A nanobody against a putative secondary thiamine-phosphate synthase from Lactobacillales

The starting design is a 113-residue nanobody that sits against a patch of helices and loops on its target, a putative secondary thiamine-phosphate synthase from Lactobacillales, using all three CDRs and part of its framework.

Target sequence: MELYKQKFEVETLASQVSYHDITAQIRQAVSESEIREGLITVLTAHTTCSIFLEEYAHDKNEEGEDFLQADLNRVLDHIIPPHKASYQYQYPGPKHLEAVRTWSNPQDYLPHDSIEDLFNGDGHLRASLIGNHVAIDLSNGKLGLGKTGYVYFVDFDQTRERKRTYQVTIIGNR

Starting nanobody: QVQLVESGGGLVQPGRSLRLSCAASGYDKEIYYMAWYRQAPGKQRELVASILYVGLTYYADSVKGRFTISRDNGKNTVYLQMNSLKPEDTAVYYCNVDLTNYWGQGTQVTVSS

Structure prediction before any mutation:
């Protein structure tokens, strides 16, 4: 039984939810591991980010968004509205705000010198609902994604551009 | 430009009361977070109380039950009602809005017999 780990980065966008197809990176990690039978996990520890399996939808709207991603954003906007105003969410509360002030430099938590830089409650809730990981079967050197499955990393935090990380872990036999 | 003007400090005997005010100007939007901090000589500035736009409050343990924070959203003004004052409450009191690094001159509160 062998263990292989590889960490990857992805750059995400401000002002919009960004979806990133990471399927090729997972295949590269499998190839480099030389493991052919086992379990693949893909995980992120970022609390406003998710990882999930979905179909490649082929069509894009006029804004260049994949139809399923656009539909997911629209549904999520309806049930978990973008965090734009002080009334929408109890978060961030006074204890959290004090903690944030002590954790980091002002440039890190208020890059635009505006309290709205901390209005990412929607991103947290969306990530909690979707989840932060996938498990993928590995058989005969191939990912168990079905005929049409792809793996996406999504950053629901629209307040700033970020470098995000995810971990590919492979446990199995050559 | 955000400006903060604290007022209402003074010299009082233990057990008495004071009411502090801080007016914020230069804001184009609703102020989400308003707070009172204090700094005694030789000590670090510490949070006393905070209040969100919707009225949710927080108090440091040392002032719970004695101090009350409130705000007038129409005037962008935060208040601190300080009852049952103790010598330990002696400090310069500052207000802060939206976690910015803007600080006014503060207002001195001195509690002494």
């Amino acid at each position: 039984m062998e263990l292989y780990k590889q960490k990857f980065e992805v750059e995400t966008l401000a002002s919009q939810v960004s979806y990133h197809d990471i399927t090729a990176q997972i295949r590269q990690a499998v190839s480099e591991s030389e493991i052919r039978e086992g379990l693949i996990t893909v995980l992120t520890a970022h609390t406003t980010c998710s990882i999930f399996l979905e179909e490649y939808a082929h069509d894009k709207n006029e804004e260049g968004e994949d139809f399923l991603q656009a539909d997911l954003n629209r549904v999520l906007d309806h049930i978990i509205p973008p965090h734009k105003a002080s009334y929408q969410y109890q978060y961030p509360g006074p204890k959290h705000l004090e903690a944030v002030r002590t954790w980091s430099n002002p440039q890190d938590y208020l890059p635009h010198d505006s309290i709205e830089d901390l209005f990412n409650g929607d991103g947290h809730l969306r990530a909690s609902l979707i989840g932060n990981h996938v498990a993928i079967d590995l058989s005969n050197g191939k990912l168990g994604l079905g005929k049409t499955g792809y793996v996406y990393f999504v950053d629901f935090d629209q307040t700033r551009e970020r470098k995000r990380t995810y971990q590919v872990t492979i446990i199995g036999n050559r | 430009q955000v400006q903060l003007v604290e007022s209402g400090g003074g010299l009082v005997q233990p057990g008495r009361s004071l009411r502090l005010s801080c007016a914020a100007s230069g804001y184009d939007k609703e102020i989400y977070y308003m707070a009172w901090y204090r700094q005694a000589p030789g000590k670090q500035r510490e949070l006393v109380a905070s209040i969100l736009y919707v009225g949710l409050t927080y108090y440091a343990d040392s002032v719970k039950g004695r101090f009350t924070i409130s705000r007038d959203n129409g005037k962008n003004t935060v208040y601190l009602q300080m009852n049952s004052l103790k010598p330990e409450d002696t400090a310069v009191y500052y207000c802060n809005v939206d976690l910015t690094n803007y600080w006014g001159q503060g207002t001195q509160v001195t509690v002494s017999s």

Numbering is sequential along each chain and follows no antibody scheme. In CDR1, Tyr32 nestles among the target's Ser86, Leu97, Ile115 and Phe119, while Lys29 pairs with target Glu116. CDR2 covers the target's Gly93, Pro94 and Lys95, where a loop runs into a helix. Further along that helix, target Glu98 meets the nanobody's framework, and target Arg101 is held by hydrogen bonds from CDR3 and framework Tyr37. All structures and effects described here are computed, not measured in an experiment.

The first mutant carries Asn96→Ile in CDR3, and its predicted affinity is lower than that of the start. Asn96 hydrogen-bonds to target Arg101, which an isoleucine side chain cannot do. That loss is a plausible cause, although the mutant cannot be placed on the target reliably enough to read its contacts.

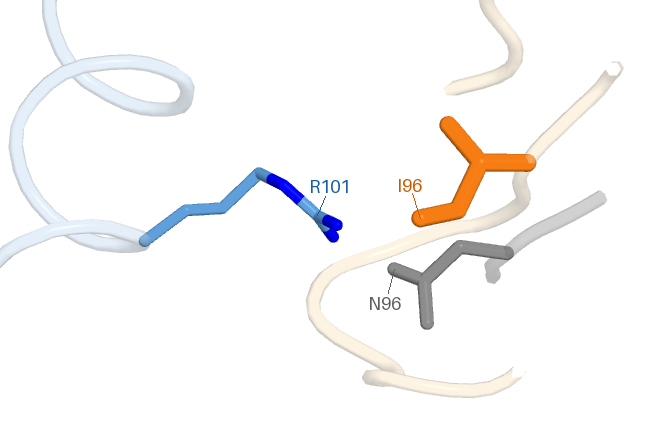
Asn96→Ile beside target Arg101, with the old side chain in gray, the new one in orange and the target in blue. The close-ups each come from a single predicted structure, whose polar contacts are dashed; some don't hold up in repeat predictions, and the text doesn't count them.

Tyr32→Met, in CDR1, is predicted to impair binding severely. Besides fitting among the target's Ser86, Leu97, Ile115 and Phe119, the tyrosine hydrogen-bonds to the backbone of target Pro92. Methionine is hydrophobic but has neither ring nor hydroxyl, which may be why no convincing complex emerges.

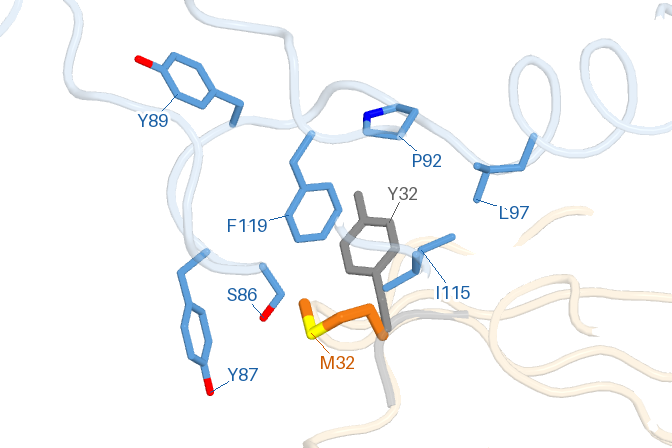
Tyr32→Met laid onto the earlier pose, with target residues including Ser86, Pro92, Leu97, Ile115 and Phe119.

In CDR3, Tyr102→Leu is predicted to be tolerated, with no real change. The hydrogen bond to target Asp113 goes, and the leucine finds no lasting partner. Elsewhere, binder Tyr33 replaces Tyr37 in bonding to target Glu98, and binder Tyr58 loses contact with target Pro94. The Asp113 bond seems dispensable, but with nothing gained the start remains the working design.

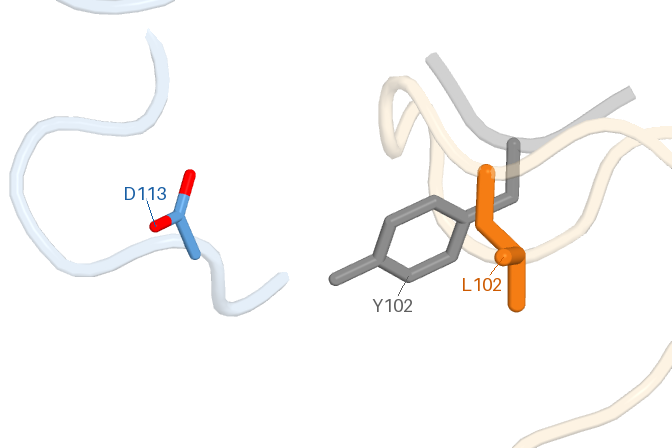
Tyr102→Leu with target Asp113.

Combining Tyr32→Arg in CDR1 with Leu56→Ile in CDR2 gives a much lower predicted affinity. Leu56 has no consistent contact to lose, whereas the arginine puts a charge where an aromatic ring meets a largely hydrophobic surface. Suspicion falls on position 32, but the edits come together and the mutant's placement is uncertain.

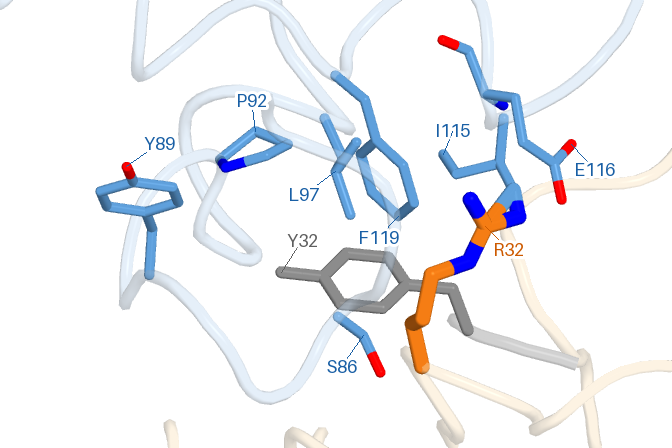
Tyr32→Arg among target residues including Ser86, Pro92, Leu97, Ile115 and Phe119.

The CDR2 edit Leu52→Ser is predicted to be very damaging. Leu52 lies over the target's Gly93 and Pro94, where bare backbone and a proline ring offer a good seat for a nonpolar side chain. Serine is probably too short and polar to cover it, and the modelled complex becomes unreliable.

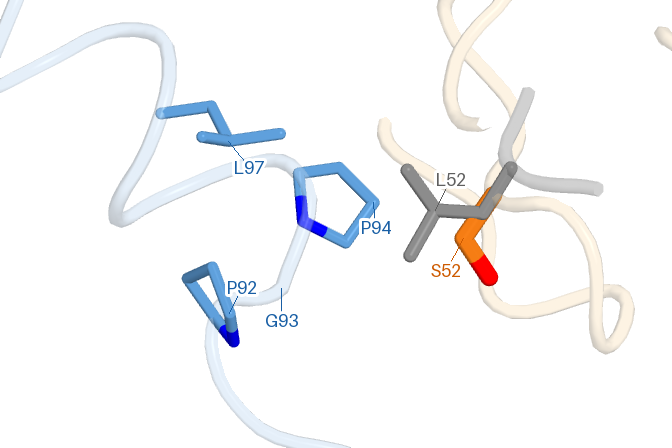
Leu52→Ser with target Pro92, Gly93, Pro94 and Leu97.

With Lys29→Asn in CDR1, predicted affinity is far lower. The lysine forms a salt bridge with target Glu116, and asparagine has neither its charge nor its reach. There is no trustworthy pose to inspect, but the result suggests that this ion pair matters a good deal.

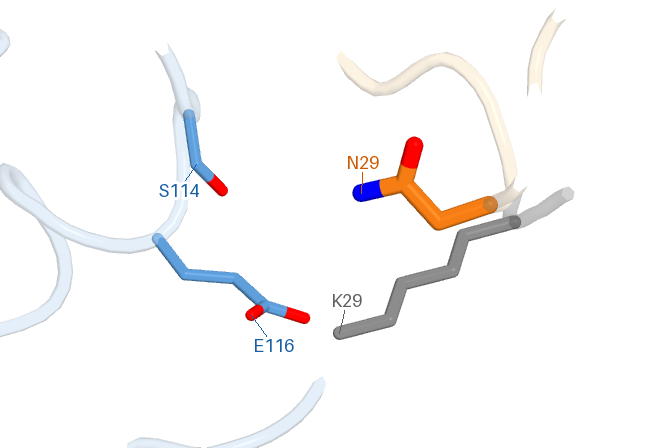
Lys29→Asn superimposed on the earlier pose, with target Ser114 and Glu116.

Asn96→Leu in CDR3 is predicted to impair binding. Like isoleucine, leucine gives up the side-chain hydrogen bond to target Arg101 and leaves the binding mode in doubt. Since both hydrophobic shapes fare poorly, the arginine probably needs a polar partner here.

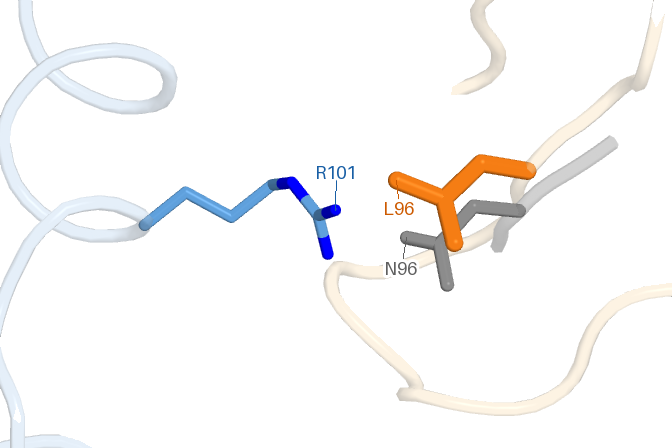
Asn96→Leu with target Arg101.

Also in CDR3, Leu99→Ala lowers predicted affinity sharply. Leu99 rests against the target's Leu97 and Arg101, and its backbone hydrogen-bonds to that arginine. Alanine could in principle keep the backbone bond, so the missing nonpolar bulk is the likelier explanation, though the mutant's structure is too uncertain to confirm it.

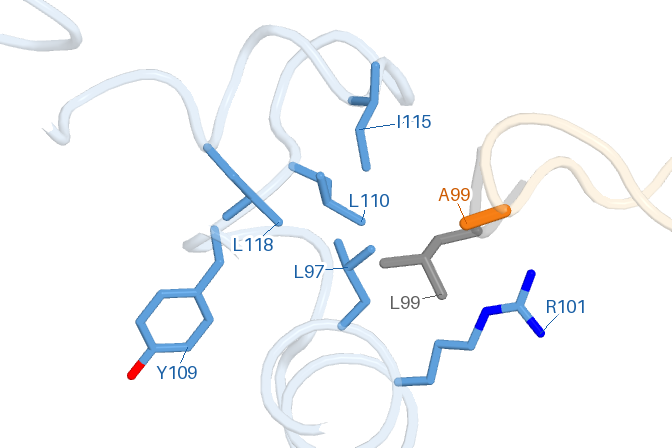
Leu99→Ala with target Leu97, Arg101, Tyr109, Leu110, Ile115 and Leu118.

A mutant with both Tyr32→Trp in CDR1 and Leu99→Arg in CDR3 has a far lower predicted affinity. The original residues both touch target Leu97, and without them no clear pose is found. Tryptophan may be too large for the tyrosine's place, and the new arginine may be repelled by target Arg101. Either or both could be responsible.

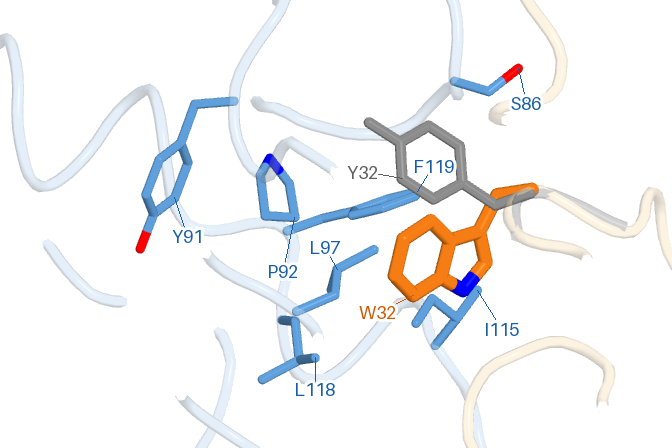
Tyr32→Trp laid onto the earlier pose, with target residues including Pro92, Leu97, Ile115 and Phe119.

Together, Glu30→Arg in CDR1 and Asp98→Leu in CDR3 are predicted to be highly damaging. In the working design, Glu30 hydrogen-bonds to target Ser86 and Asp98 leans on target Ile115. Leucine might look a natural neighbour for isoleucine, but the pair of edits also removes two negative charges and adds a positive one. With the complex poorly defined, the contacts do not settle the cause.

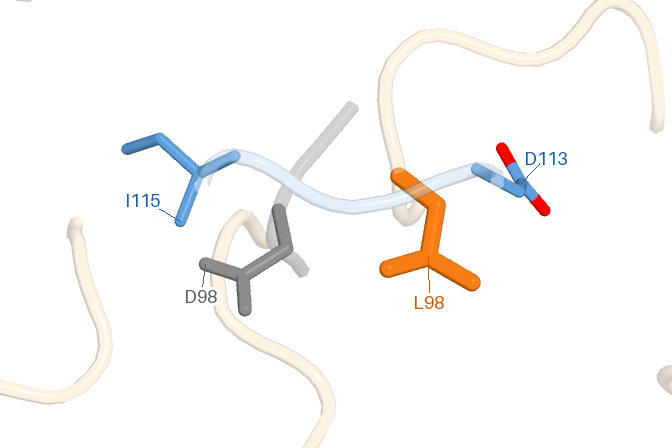
Asp98→Leu with target Asp113 and Ile115.

Lys29→Glu in CDR1, paired with Ser50→Arg in CDR2, is predicted to impair binding greatly. The first edit turns the partner of target Glu116 into a like charge, and the second puts a long side chain where serine only grazes target Pro94. Repulsion and crowding are both reasonable guesses, with no dependable structure to decide between them.

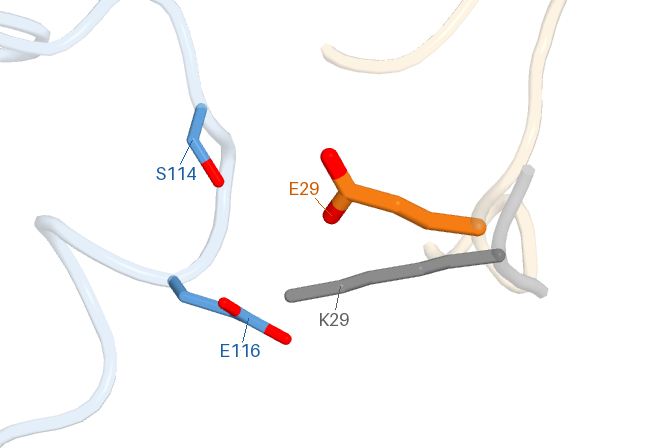
Lys29→Glu superimposed on the earlier pose, with target Ser114 and Glu116.

For Tyr32→Leu in CDR1, predicted affinity is much lower. Leucine cannot reproduce the tyrosine's side-chain hydrogen bonding or its broad, flat face, and the nanobody no longer settles convincingly on the target. Taken with the methionine mutant, this suggests that hydrophobicity alone does not satisfy the site around target Pro92 and Phe119.

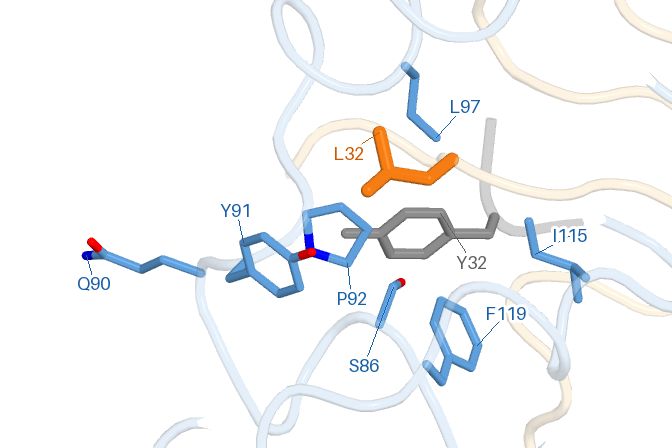
Tyr32→Leu among target residues including Ser86, Pro92, Leu97, Ile115 and Phe119.

Thr57→Asn, in CDR2, leaves predicted affinity essentially unchanged. Both side chains merely brush target Pro94, so there is presumably little to gain or lose by exchanging one small polar residue for another. The working design is still the starting sequence.

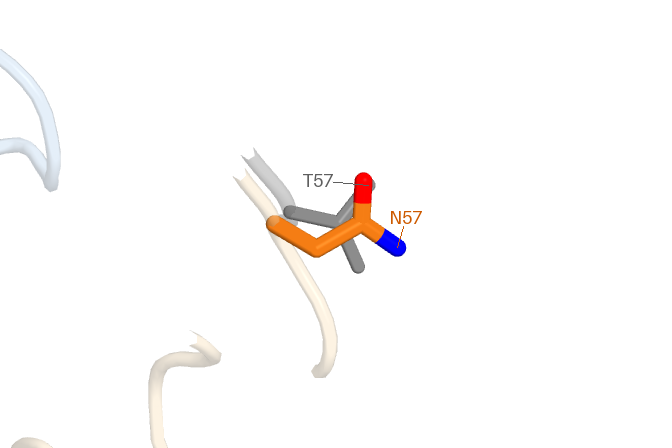
Thr57→Asn, with no target residue close enough to be drawn.

The CDR2 pair Leu56→Ile and Tyr58→Asp is predicted to improve binding. Ile56 reaches the target's Gln90 and Pro94, where leucine made no consistent contact. Asp58 stays against target Pro94 and Lys95, as the tyrosine did, and adds a salt bridge to the lysine. Elsewhere, binder Tyr33 gains a hydrogen bond to target Glu98 and binder Tyr53 meets target Ser86, while the backbones of binder Leu99 and Thr100 lose their bonds to target Arg101. Both new side chains make plausible contributions, so neither can be credited alone, and both enter the working design.

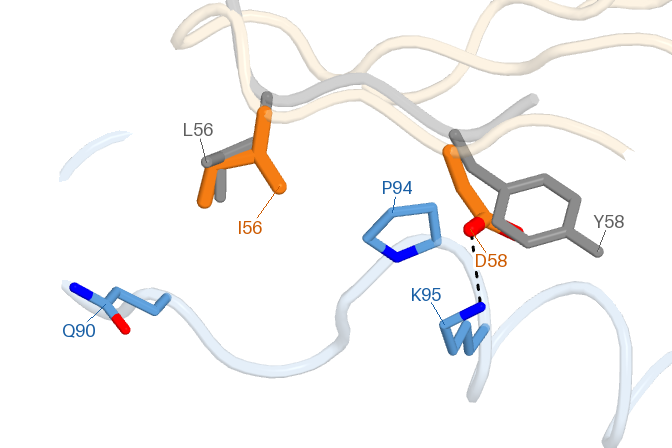
Tyr58→Asp and Leu56→Ile with target Gln90, Pro94 and Lys95.

On that background, Asp58→Asn gives a higher predicted affinity. The asparagine remains against target Pro94 and Lys95 but exchanges the salt bridge for a hydrogen bond to target Glu98. The binder's contacts with that glutamate shift too: Ser50 now bonds to it and Tyr33 presses against it, while Tyr37 lets go. The backbone of binder Thr100 also regains its bond to target Arg101. An amide can donate a hydrogen bond to a carboxylate that aspartate would repel, which probably outweighs the lost ion pair. Asn58 is carried forward.

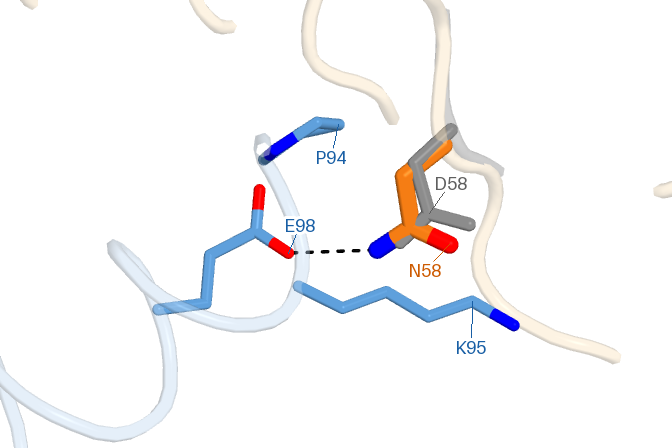
Asp58→Asn with target Pro94, Lys95 and Glu98.

Tyr32→Asn, in CDR1 of this working design, is predicted to be damaging. The tyrosine here touches the target's Ser86, Pro92, Leu97, Ile115 and Phe119 and bonds to the Pro92 backbone. Asparagine keeps only the contact with Ile115, and binder Leu99 loses its own contact with that residue. The small amide seems unable to fill the site, so tyrosine stays.

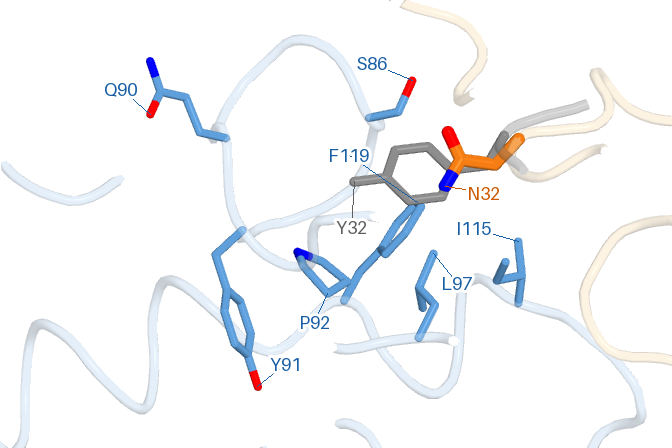
Tyr32→Asn among target residues including Ser86, Pro92, Leu97, Ile115 and Phe119.

In CDR2, Val54→Ile is predicted to be advantageous. Valine already lies against target Tyr87, and isoleucine keeps that contact while extending to target Gln90. The extra carbon appears to cover more of the target loop without disturbing other contacts, and Ile54 joins the working design.

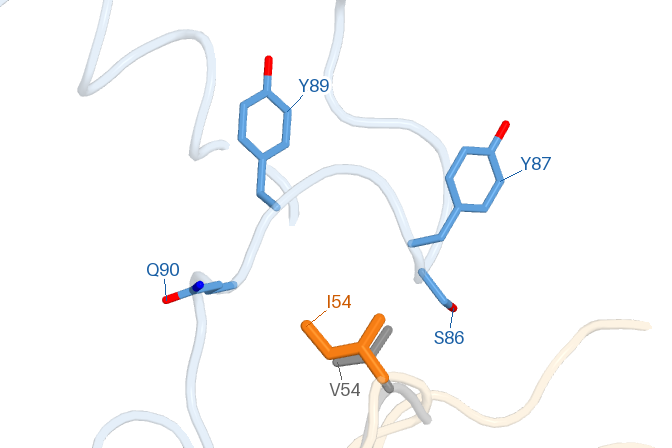
Val54→Ile with target Ser86, Tyr87, Tyr89 and Gln90.

With Tyr32→Arg as the sole edit to that design, predicted affinity is lower. The arginine hydrogen-bonds to the backbone of the target's Ser86, Tyr89, Gln90 and Pro92, and keeps the tyrosine's packing partners except for target Leu97. Those bonds probably fail to repay the cost of partly burying a charge and losing the ring against Leu97. Richer hydrogen bonding need not mean a better interface, and the edit is not kept.

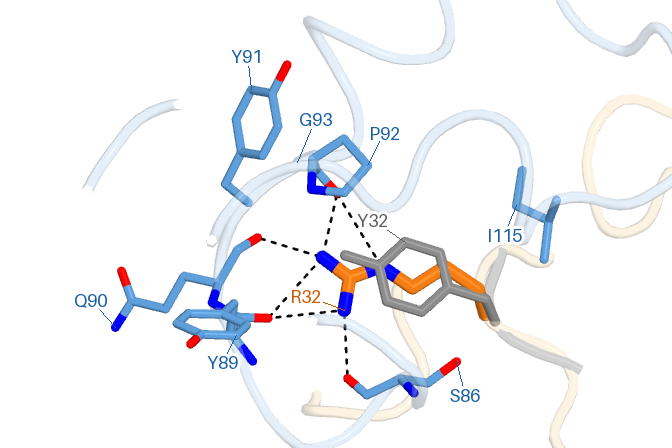
Tyr32→Arg with target residues including Ser86, Tyr89, Gln90, Pro92 and Ile115.

The best design overall differs from the start by Val54→Ile, Leu56→Ile and Tyr58→Asn, all in CDR2. Its predicted affinity is much higher than that of the starting nanobody, though confidence in the modelled interface is only moderate.

Final nanobody: QVQLVESGGGLVQPGRSLRLSCAASGYDKEIYYMAWYRQAPGKQRELVASILYIGITNYADSVKGRFTISRDNGKNTVYLQMNSLKPEDTAVYYCNVDLTNYWGQGTQVTVSS

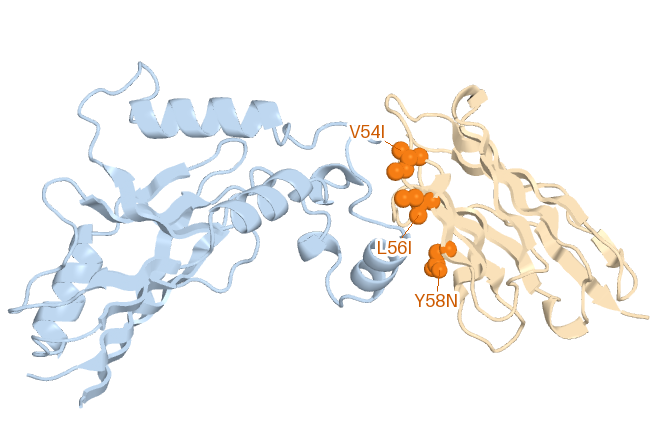
The whole final complex, with the target in pale blue, the binder in pale orange and the side chains that differ from the start as orange spheres.

For this target, the predictions favor a binder that keeps its original anchors. Position 32 does best with tyrosine, which offers both a ring for the target's Leu97, Ile115 and Phe119 and a hydrogen bond to the Pro92 backbone. Binder Leu52 and Leu99 supply nonpolar bulk, the first over target Gly93 and Pro94 and the second against target Leu97, Arg101 and Ile115. Binder Lys29 provides a positive charge for target Glu116, and binder Asn96 a polar partner for target Arg101.

The predicted gains lie in CDR2, with isoleucine at 54 against target Tyr87 and Gln90, and a neutral hydrogen-bond donor at 58 that joins binder Tyr33 and Ser50 around target Glu98. Isoleucine at 56 fits against target Gln90 and Pro94, though its benefit is never tested alone. Binder positions 57 and 102 each tolerate the one replacement tried. The predictions argue against exchanging Tyr32 for an aliphatic, small polar or charged residue, shrinking either anchoring leucine, removing the charge at 29 or making 96 hydrophobic. At 58 they prefer an amide to an acid, probably because a side chain that reaches target Lys95 must also sit beside target Glu98.